Substitutions in an antibody Fv directed at ThiS

The target was thiamine biosynthesis protein ThiS: MNSSVSISVNGEPRRIEPGTALDTLVRSLTAAPSGVAAALNETVVPRGQWSSTSLSEGDRVEVLTAVQGG

The starting Fv, with heavy (HC) and light (LC) chains each numbered sequentially: VH: EVQLVESGGGLVKPGGSLRLSCAASGFTFRYYSMHWVRQTPEKRLEWVATIGFSGRNKYFPDSVKGRFTISRDNAKNSLYLQMNSLRAEDTAVYYCARGPPFIEEPDAEPDLVWGQGTTVTVSS VL: DIVMTQTPLSLSVTPGQPASISCKSSQRVVDSHGNTRLNWYLQKPGQSPQLLIYYVSNRASGVPDRFSGSGSGTDFTLKISRVEAEDVGVYYCMQDTPSSITFGGGTKVEIK

The predicted pose of the binder on its target:
Amino acid sequence: MNSSVSISVNGEPRRIEPGTALDTLVRSLTAAPSGVAAALNETVVPRGQWSSTSLSEGDRVEVLTAVQGG
Amino acid sequence: EVQLVESGGGLVKPGGSLRLSCAASGFTFRYYSMHWVRQTPEKRLEWVATIGFSGRNKYFPDSVKGRFTISRDNAKNSLYLQMNSLRAEDTAVYYCARGPPFIEEPDAEPDLVWGQGTTVTVSS
Amino acid sequence: DIVMTQTPLSLSVTPGQPASISCKSSQRVVDSHGNTRLNWYLQKPGQSPQLLIYYVSNRASGVPDRFSGSGSGTDFTLKISRVEAEDVGVYYCMQDTPSSITFGGGTKVEIK
């Protein structure tokens, strides 16, 4: 079926399949091995907790990668 | 190019069992939900089963609930339908279909991609 | 389950003439984002079904503009402004809300 859970990712609305972990979402957005931070509802989620953090209706996710000078 | 290749169809007697397979290629299989849809000899289309991208979520219509099970092996890019207690009304062409990805824009165009089908005939 | 009732069961059309197919759902088919999830498929002879129209009125990629969809509530219509020989096949309405997928019974379109 279609996803039944509505979230935002970097300010953009998305629908996702129920039970999706933050790890899966982050990996779908970037392959960078380091320099990636994720916040859920304005709270930083440590990398070691991404796979155990399930996304829920109304969640706001921010995924940031480090910007390096020239 | 997305490709879905079904196999395992055949002739089976009422009360029998059959296992269908679908081999997927051309896309990241582990990110997509998958469906089985059948087309009866009368050309009716009937949804049969859905499985979420990780295999956690499974859905069935009442007509097959308790008789059919769906599974997937994301390492092998394969989808399966186990059909038990088969009845004459289960006779159909069974299609594997790619459903939506685990995440998408709310108004994304539906991306249902169909295989070629495998024929199941349930007859005495 | 949501029942999709499609009429007529068959349609024989002179080439170049319009055609219209009706689909009625037993309940509203709206998802949590406000999309009415009513779609139309065409199955040409010997082929798998192909998406024509999604979410009532949006043409899928590559679909000619002679195909149009409309409707509201539970009543929906597919129109073909000028039927061509390549349009023969069976047309299905379909809903794909989170609870289930259901198809209409199909409308066979032939050229006479």

All structures and binding effects described here came from computation rather than measurement.

Step 1, LC S100G in CDR-L3, was predicted to diminish binding greatly. The serine had only grazed target M1, yet the variant could not be placed reliably on the target. Glycine may have loosened the loop. The starting design remained the baseline.

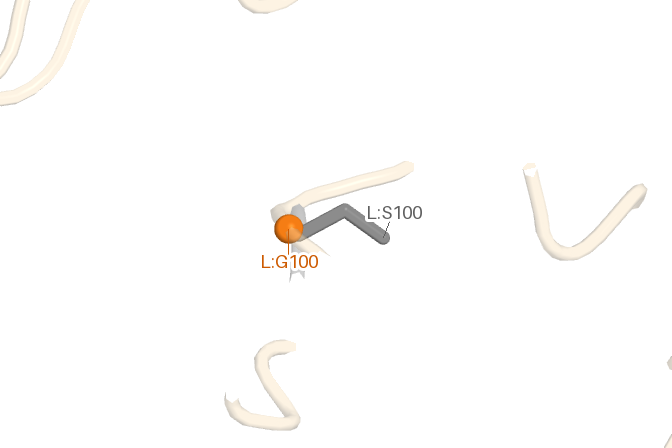
LC S100G, with the old binder overlaid on the new pose (old side chain gray, new orange; target residues, blue in close-ups, are too distant to be drawn here). Only one of the repeated predictions is pictured each time, with dashes for its possible hydrogen bonds; some don't hold up in repeat predictions, and the text doesn't count them.

Step 2, HC R56K in CDR-H2, also had a strongly negative predicted effect. Lysine preserved the charge, but no dependable pose emerged, which arginine's faint contact with target G19 did not explain.

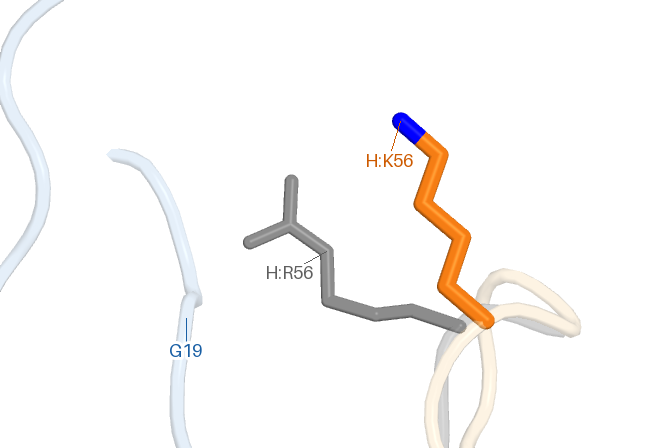
HC R56K beside target G19.

Step 3 combined HC I103V and E104Q in CDR-H3 and left predicted binding about level. Valine kept isoleucine's contact with target R14 but traded target I16 for L25. Glutamine retained the backbone hydrogen bond to target R15 and replaced glutamate's salt bridge with a hydrogen bond, while LC D31 also lost its salt bridge to that arginine. Neither substitution was kept.

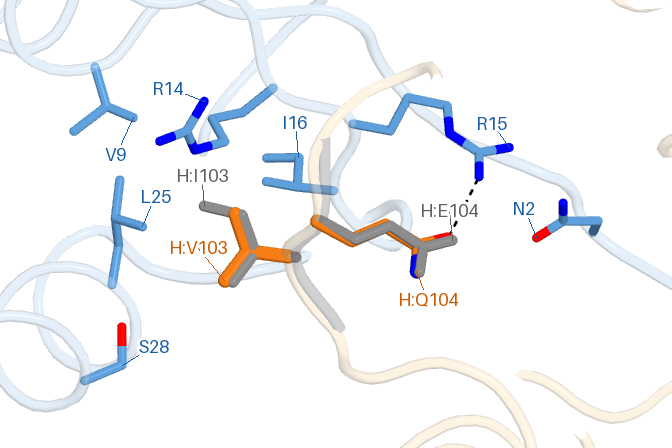
HC I103V and E104Q near target R14, R15, I16 and L25.

Step 4, HC T50I in CDR-H2 with LC P98A in CDR-L3, was far inferior by the score. Both original residues had lightly brushed the target's N-terminus. Without a trustworthy pose or separate variants, the loss could not be assigned to either.

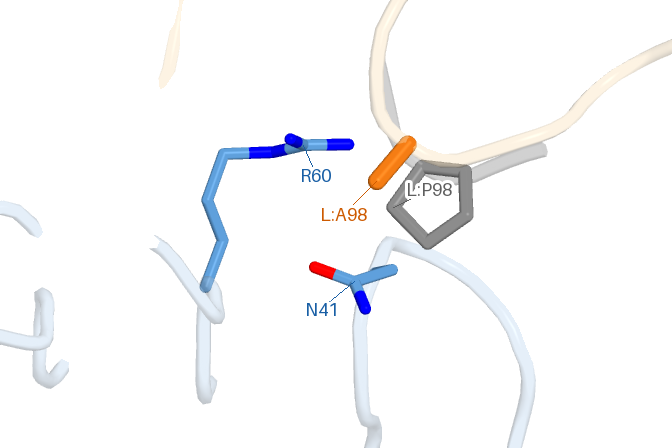
LC P98A with target N41 and R60, the old binder overlaid on the new pose.

Step 5, HC H35T in CDR-H1, was predicted to boost binding. Histidine had scarcely reached target M1, threonine made no lasting contact, and LC D96 lost a hydrogen bond to target N2. The contacts did not explain the gain, although the smaller residue may have fitted better within the antibody. This design became the baseline.

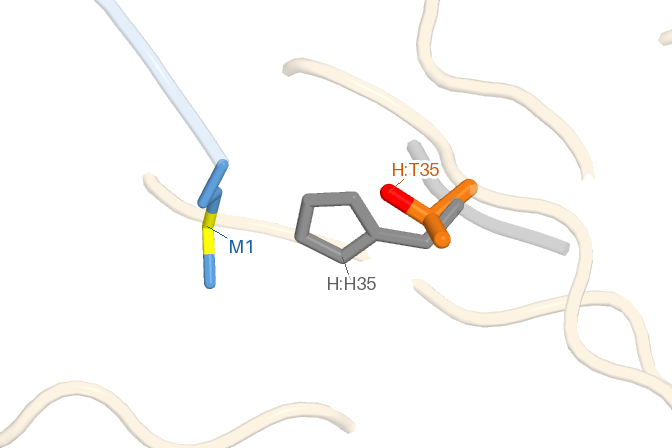
HC H35T near target M1.

Step 6, LC P98Q, had a roughly neutral predicted effect. Proline had skimmed target M1, N2 and S3, whereas glutamine skimmed only N2. Hydrogen bonds appeared from HC Y59 and LC S99 to target S3, and from LC D96 to target N2, but brought no net advantage, so the baseline stood.

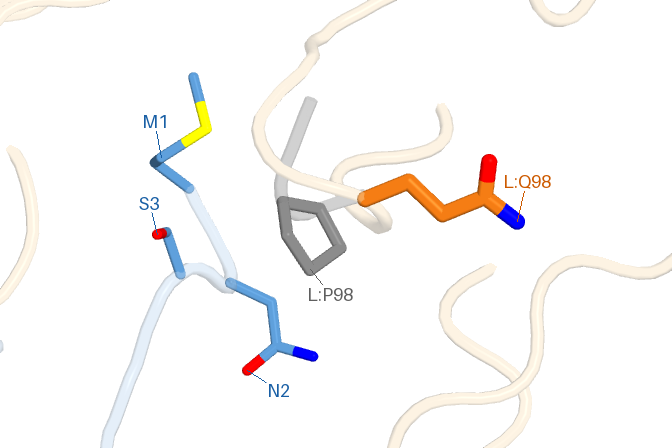
LC P98Q beside target M1, N2 and S3.

Step 7, HC F102L in CDR-H3 with LC P98G, was expected to give a much weaker binder. Phenylalanine had rested against target T20 and the helix residues T24, L25 and S28. Leucine kept the backbone hydrogen bond to target E17 but lost T20 and L25, while glycine gained a backbone bond to target N2. Reduced coverage of the helix was a plausible cause, though the pair did not isolate it.

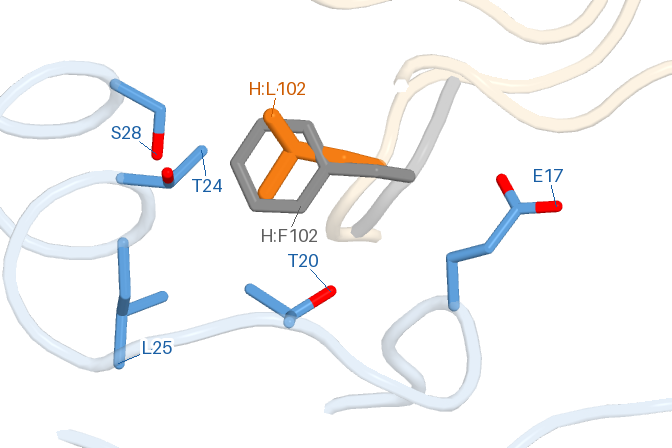
HC F102L with target E17, T20, T24, L25 and S28.

Step 8, HC E105P in CDR-H3 with LC P98Q, was superior by the score, and both entered the baseline. Glutamate had hardly engaged target P13, R14 and R15, whereas the new proline packed against R14. The glutamine had no persistent contact. Since LC P98Q alone had been neutral, HC E105P probably drove the gain, perhaps because its ring stiffened the loop alongside the target strand.

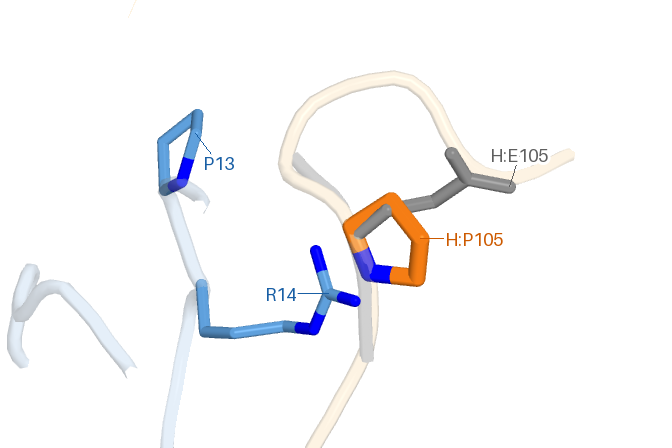
HC E105P beside target P13 and R14.

Step 9, HC I103L, was predicted to diminish binding. Leucine retained target R14 and I16 and added L25. Nearby, HC F102 gained target I16, but HC Y31 lost target S28. Moving the side-chain branch may have shifted how the neighboring loops sat on the helix, offsetting the added packing.

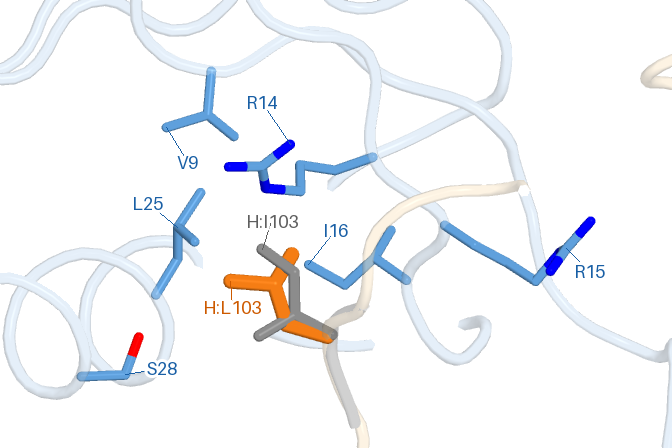
HC I103L among target R14, I16, L25 and S28.

Step 10, HC E104Y with LC R37Y in CDR-L1, was about equal by the score and was not retained. In this baseline, the glutamate offered only its backbone bond to target R15. The HC tyrosine kept that bond, lay against the arginine and hydrogen-bonded to target S4. The LC substitution removed a positive charge near target R15 and added packing on target N2. Losses elsewhere may have cancelled these gains: HC Y31 left target S28, HC F102 left target L25, and LC H33 exchanged its hydrogen bond with target S6 for one with E57.

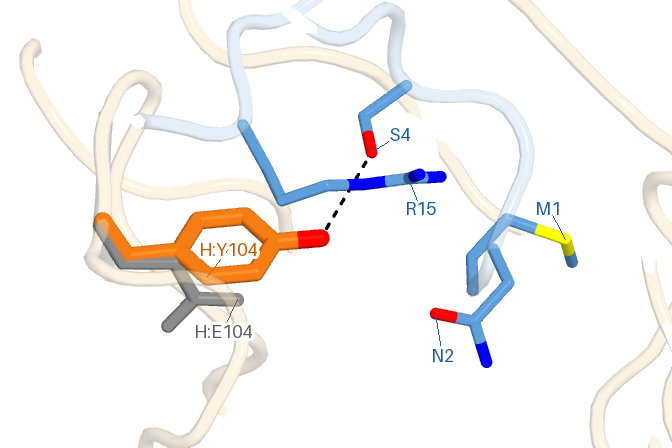
HC E104Y with target M1, N2, S4 and R15.

Step 11 paired HC S54N in CDR-H2 with HC E104Y, and the predicted effect was positive. Asparagine, like serine, only just reached target E17. Tyrosine preserved glutamate's backbone bond, packed against target R15 and hydrogen-bonded to target N2 and S4. HC F102 also gained target I16, while HC R56 lost a bond to the target G19 backbone. An aromatic ring suits arginine's flat guanidinium group, so tyrosine seemed the likelier contributor, but it was not tested alone. Both substitutions joined the baseline.

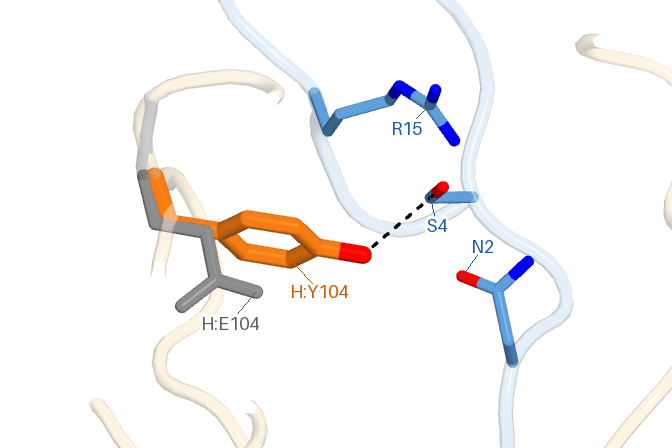
HC E104Y with target N2, S4 and R15.

Step 12, HC F102A with HC P106D, was expected to yield a far weaker binder. Alanine kept the backbone bond to target E17 but surrendered all the ring's packing on target I16, T20, T24, L25 and S28. Aspartate maintained proline's contact with target P13 and added R15. The vacated hydrophobic patch was the more likely cause.

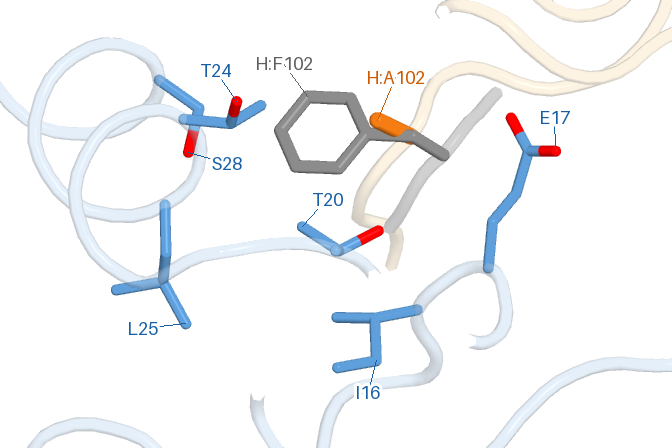
HC F102A with target I16, E17, T20, T24, L25 and S28.

Step 13, HC F102L alone, was predicted to diminish binding sharply. Leucine held target T24, S28 and the E17 backbone bond but lost I16, T20 and L25. HC I103 picked up target L25 without rescuing the design. Hydrophobicity alone was apparently insufficient, and the patch seemed to need the breadth of the ring.

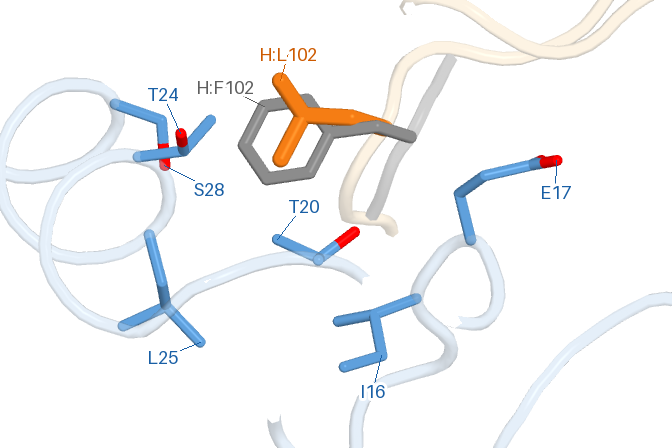
HC F102L with target I16, E17, T20, T24, L25 and S28.

Step 14, LC R37Y with LC D96Q in CDR-L3, left predicted binding essentially unchanged. Tyrosine contacted target N2 as arginine had, without placing a like charge near target R15. Glutamine still hydrogen-bonded to target N2 and added packing there and on M1. Relieving the apparent repulsion brought no net benefit in this pair, which was dropped.

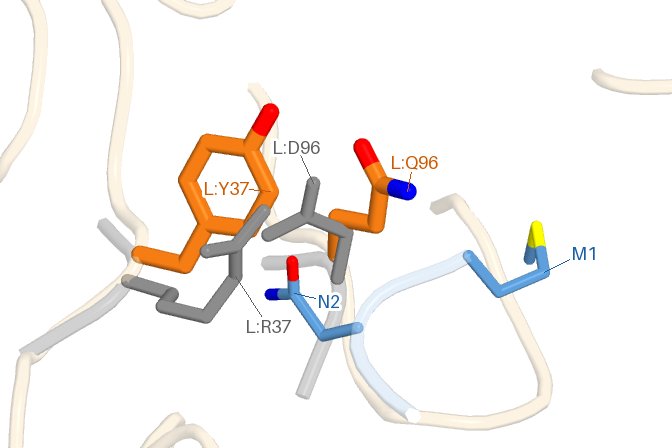
LC D96Q and R37Y beside target M1 and N2.

Step 15, HC T50N and N57Y in CDR-H2, was likewise level by the score, and the baseline held. The new asparagine met target M1 as threonine had. Tyrosine kept the hydrogen bond to the target P18 backbone but replaced the one to target E17 with packing. Bonds from HC Y59 to target S3 and LC D96 to target N2 vanished, suggesting, as in step 6, that they mattered little.

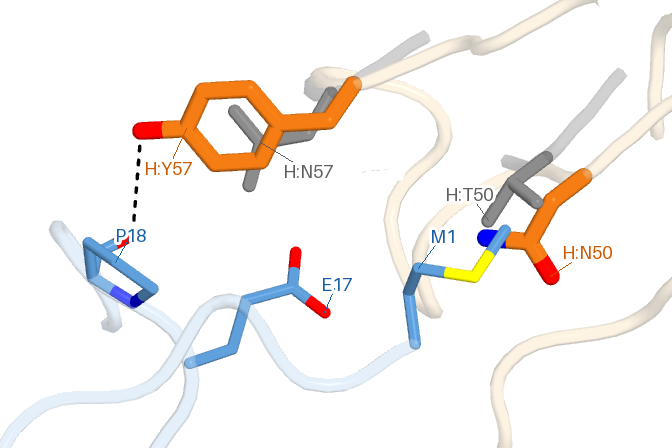
HC N57Y and T50N with target M1, E17 and P18.

Step 16, HC F102L with LC H33N in CDR-L1, had a negative predicted effect. Leucine kept the target E17 backbone bond, but its packing shrank to T24. Histidine had hydrogen-bonded to target S6 and leaned on S6 and R15; asparagine hydrogen-bonded to both, and LC S32 also bonded to target R15. The decline was milder than with HC F102L alone, so these polar contacts may have partly compensated.

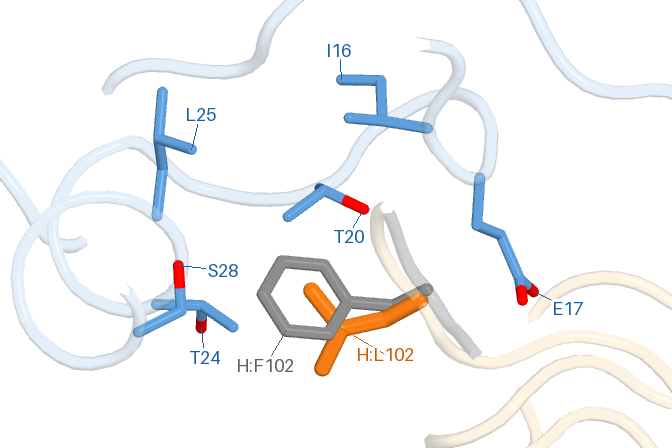
HC F102L near target I16, E17, T20, T24, L25 and S28.

Step 17, HC F102L with HC I103Y, was far inferior by the score. Leucine again lost target I16, T20 and L25. Tyrosine gave up isoleucine's contact with target I16, reached V9, L25 and L29, and added a hydrogen bond to R14, while HC F53 lost its bond to target E17. A ring at the adjacent position evidently did not replace the missing one.

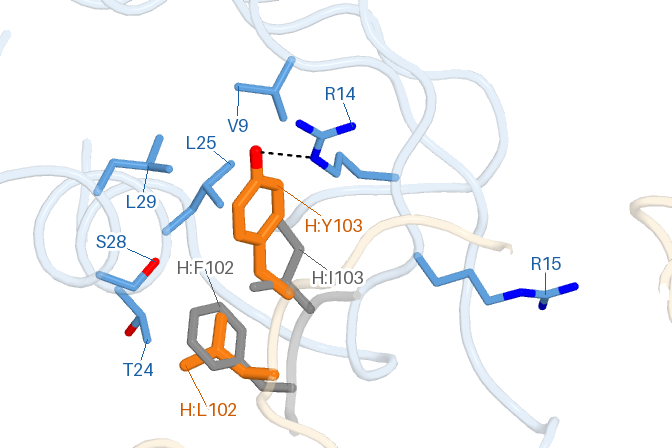
HC F102L and I103Y among target V9, R14, T24, L25, S28 and L29.

The best design came from step 11 and carried HC H35T, S54N, E104Y and E105P with LC P98Q. It had a confidently modelled interface and was expected to be a much stronger binder than the starting Fv.

Its sequence: VH: EVQLVESGGGLVKPGGSLRLSCAASGFTFRYYSMTWVRQTPEKRLEWVATIGFNGRNKYFPDSVKGRFTISRDNAKNSLYLQMNSLRAEDTAVYYCARGPPFIYPPDAEPDLVWGQGTTVTVSS VL: DIVMTQTPLSLSVTPGQPASISCKSSQRVVDSHGNTRLNWYLQKPGQSPQLLIYYVSNRASGVPDRFSGSGSGTDFTLKISRVEAEDVGVYYCMQDTQSSITFGGGTKVEIK

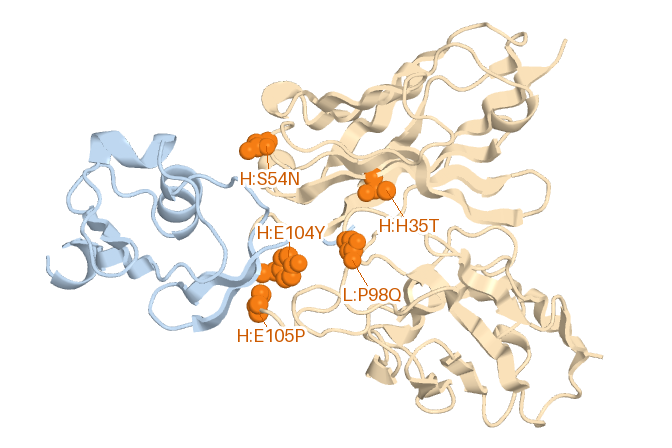
The final complex, with the target pale blue, the binder pale orange and side chains that differ from the start as orange spheres.

Overall, the predictions favored an interface carried by CDR-H3, with backbone hydrogen bonds from HC 102 and 104 to target E17 and R15. They favored phenylalanine at HC 102 to cover target I16, T20 and the helix, and a beta-branched hydrophobic residue at HC 103 against target R14. On the evidence of paired substitutions, they also favored tyrosine at HC 104, spanning target R15, N2 and S4, and proline at HC 105. Around this core, HC F53 and N57 met target E17, LC D31 and H33 flanked target R15, and HC W47, T50 and Y59 with LC I101 surrounded target M1.

The predictions argued against smaller side chains at HC 102, leucine at HC 103, lysine at HC 56, glycine at LC 100, and HC T50I combined with LC P98A. Extra contacts with the target's N-terminus were not enough by themselves, and a residue with little target contact was not necessarily safe to replace.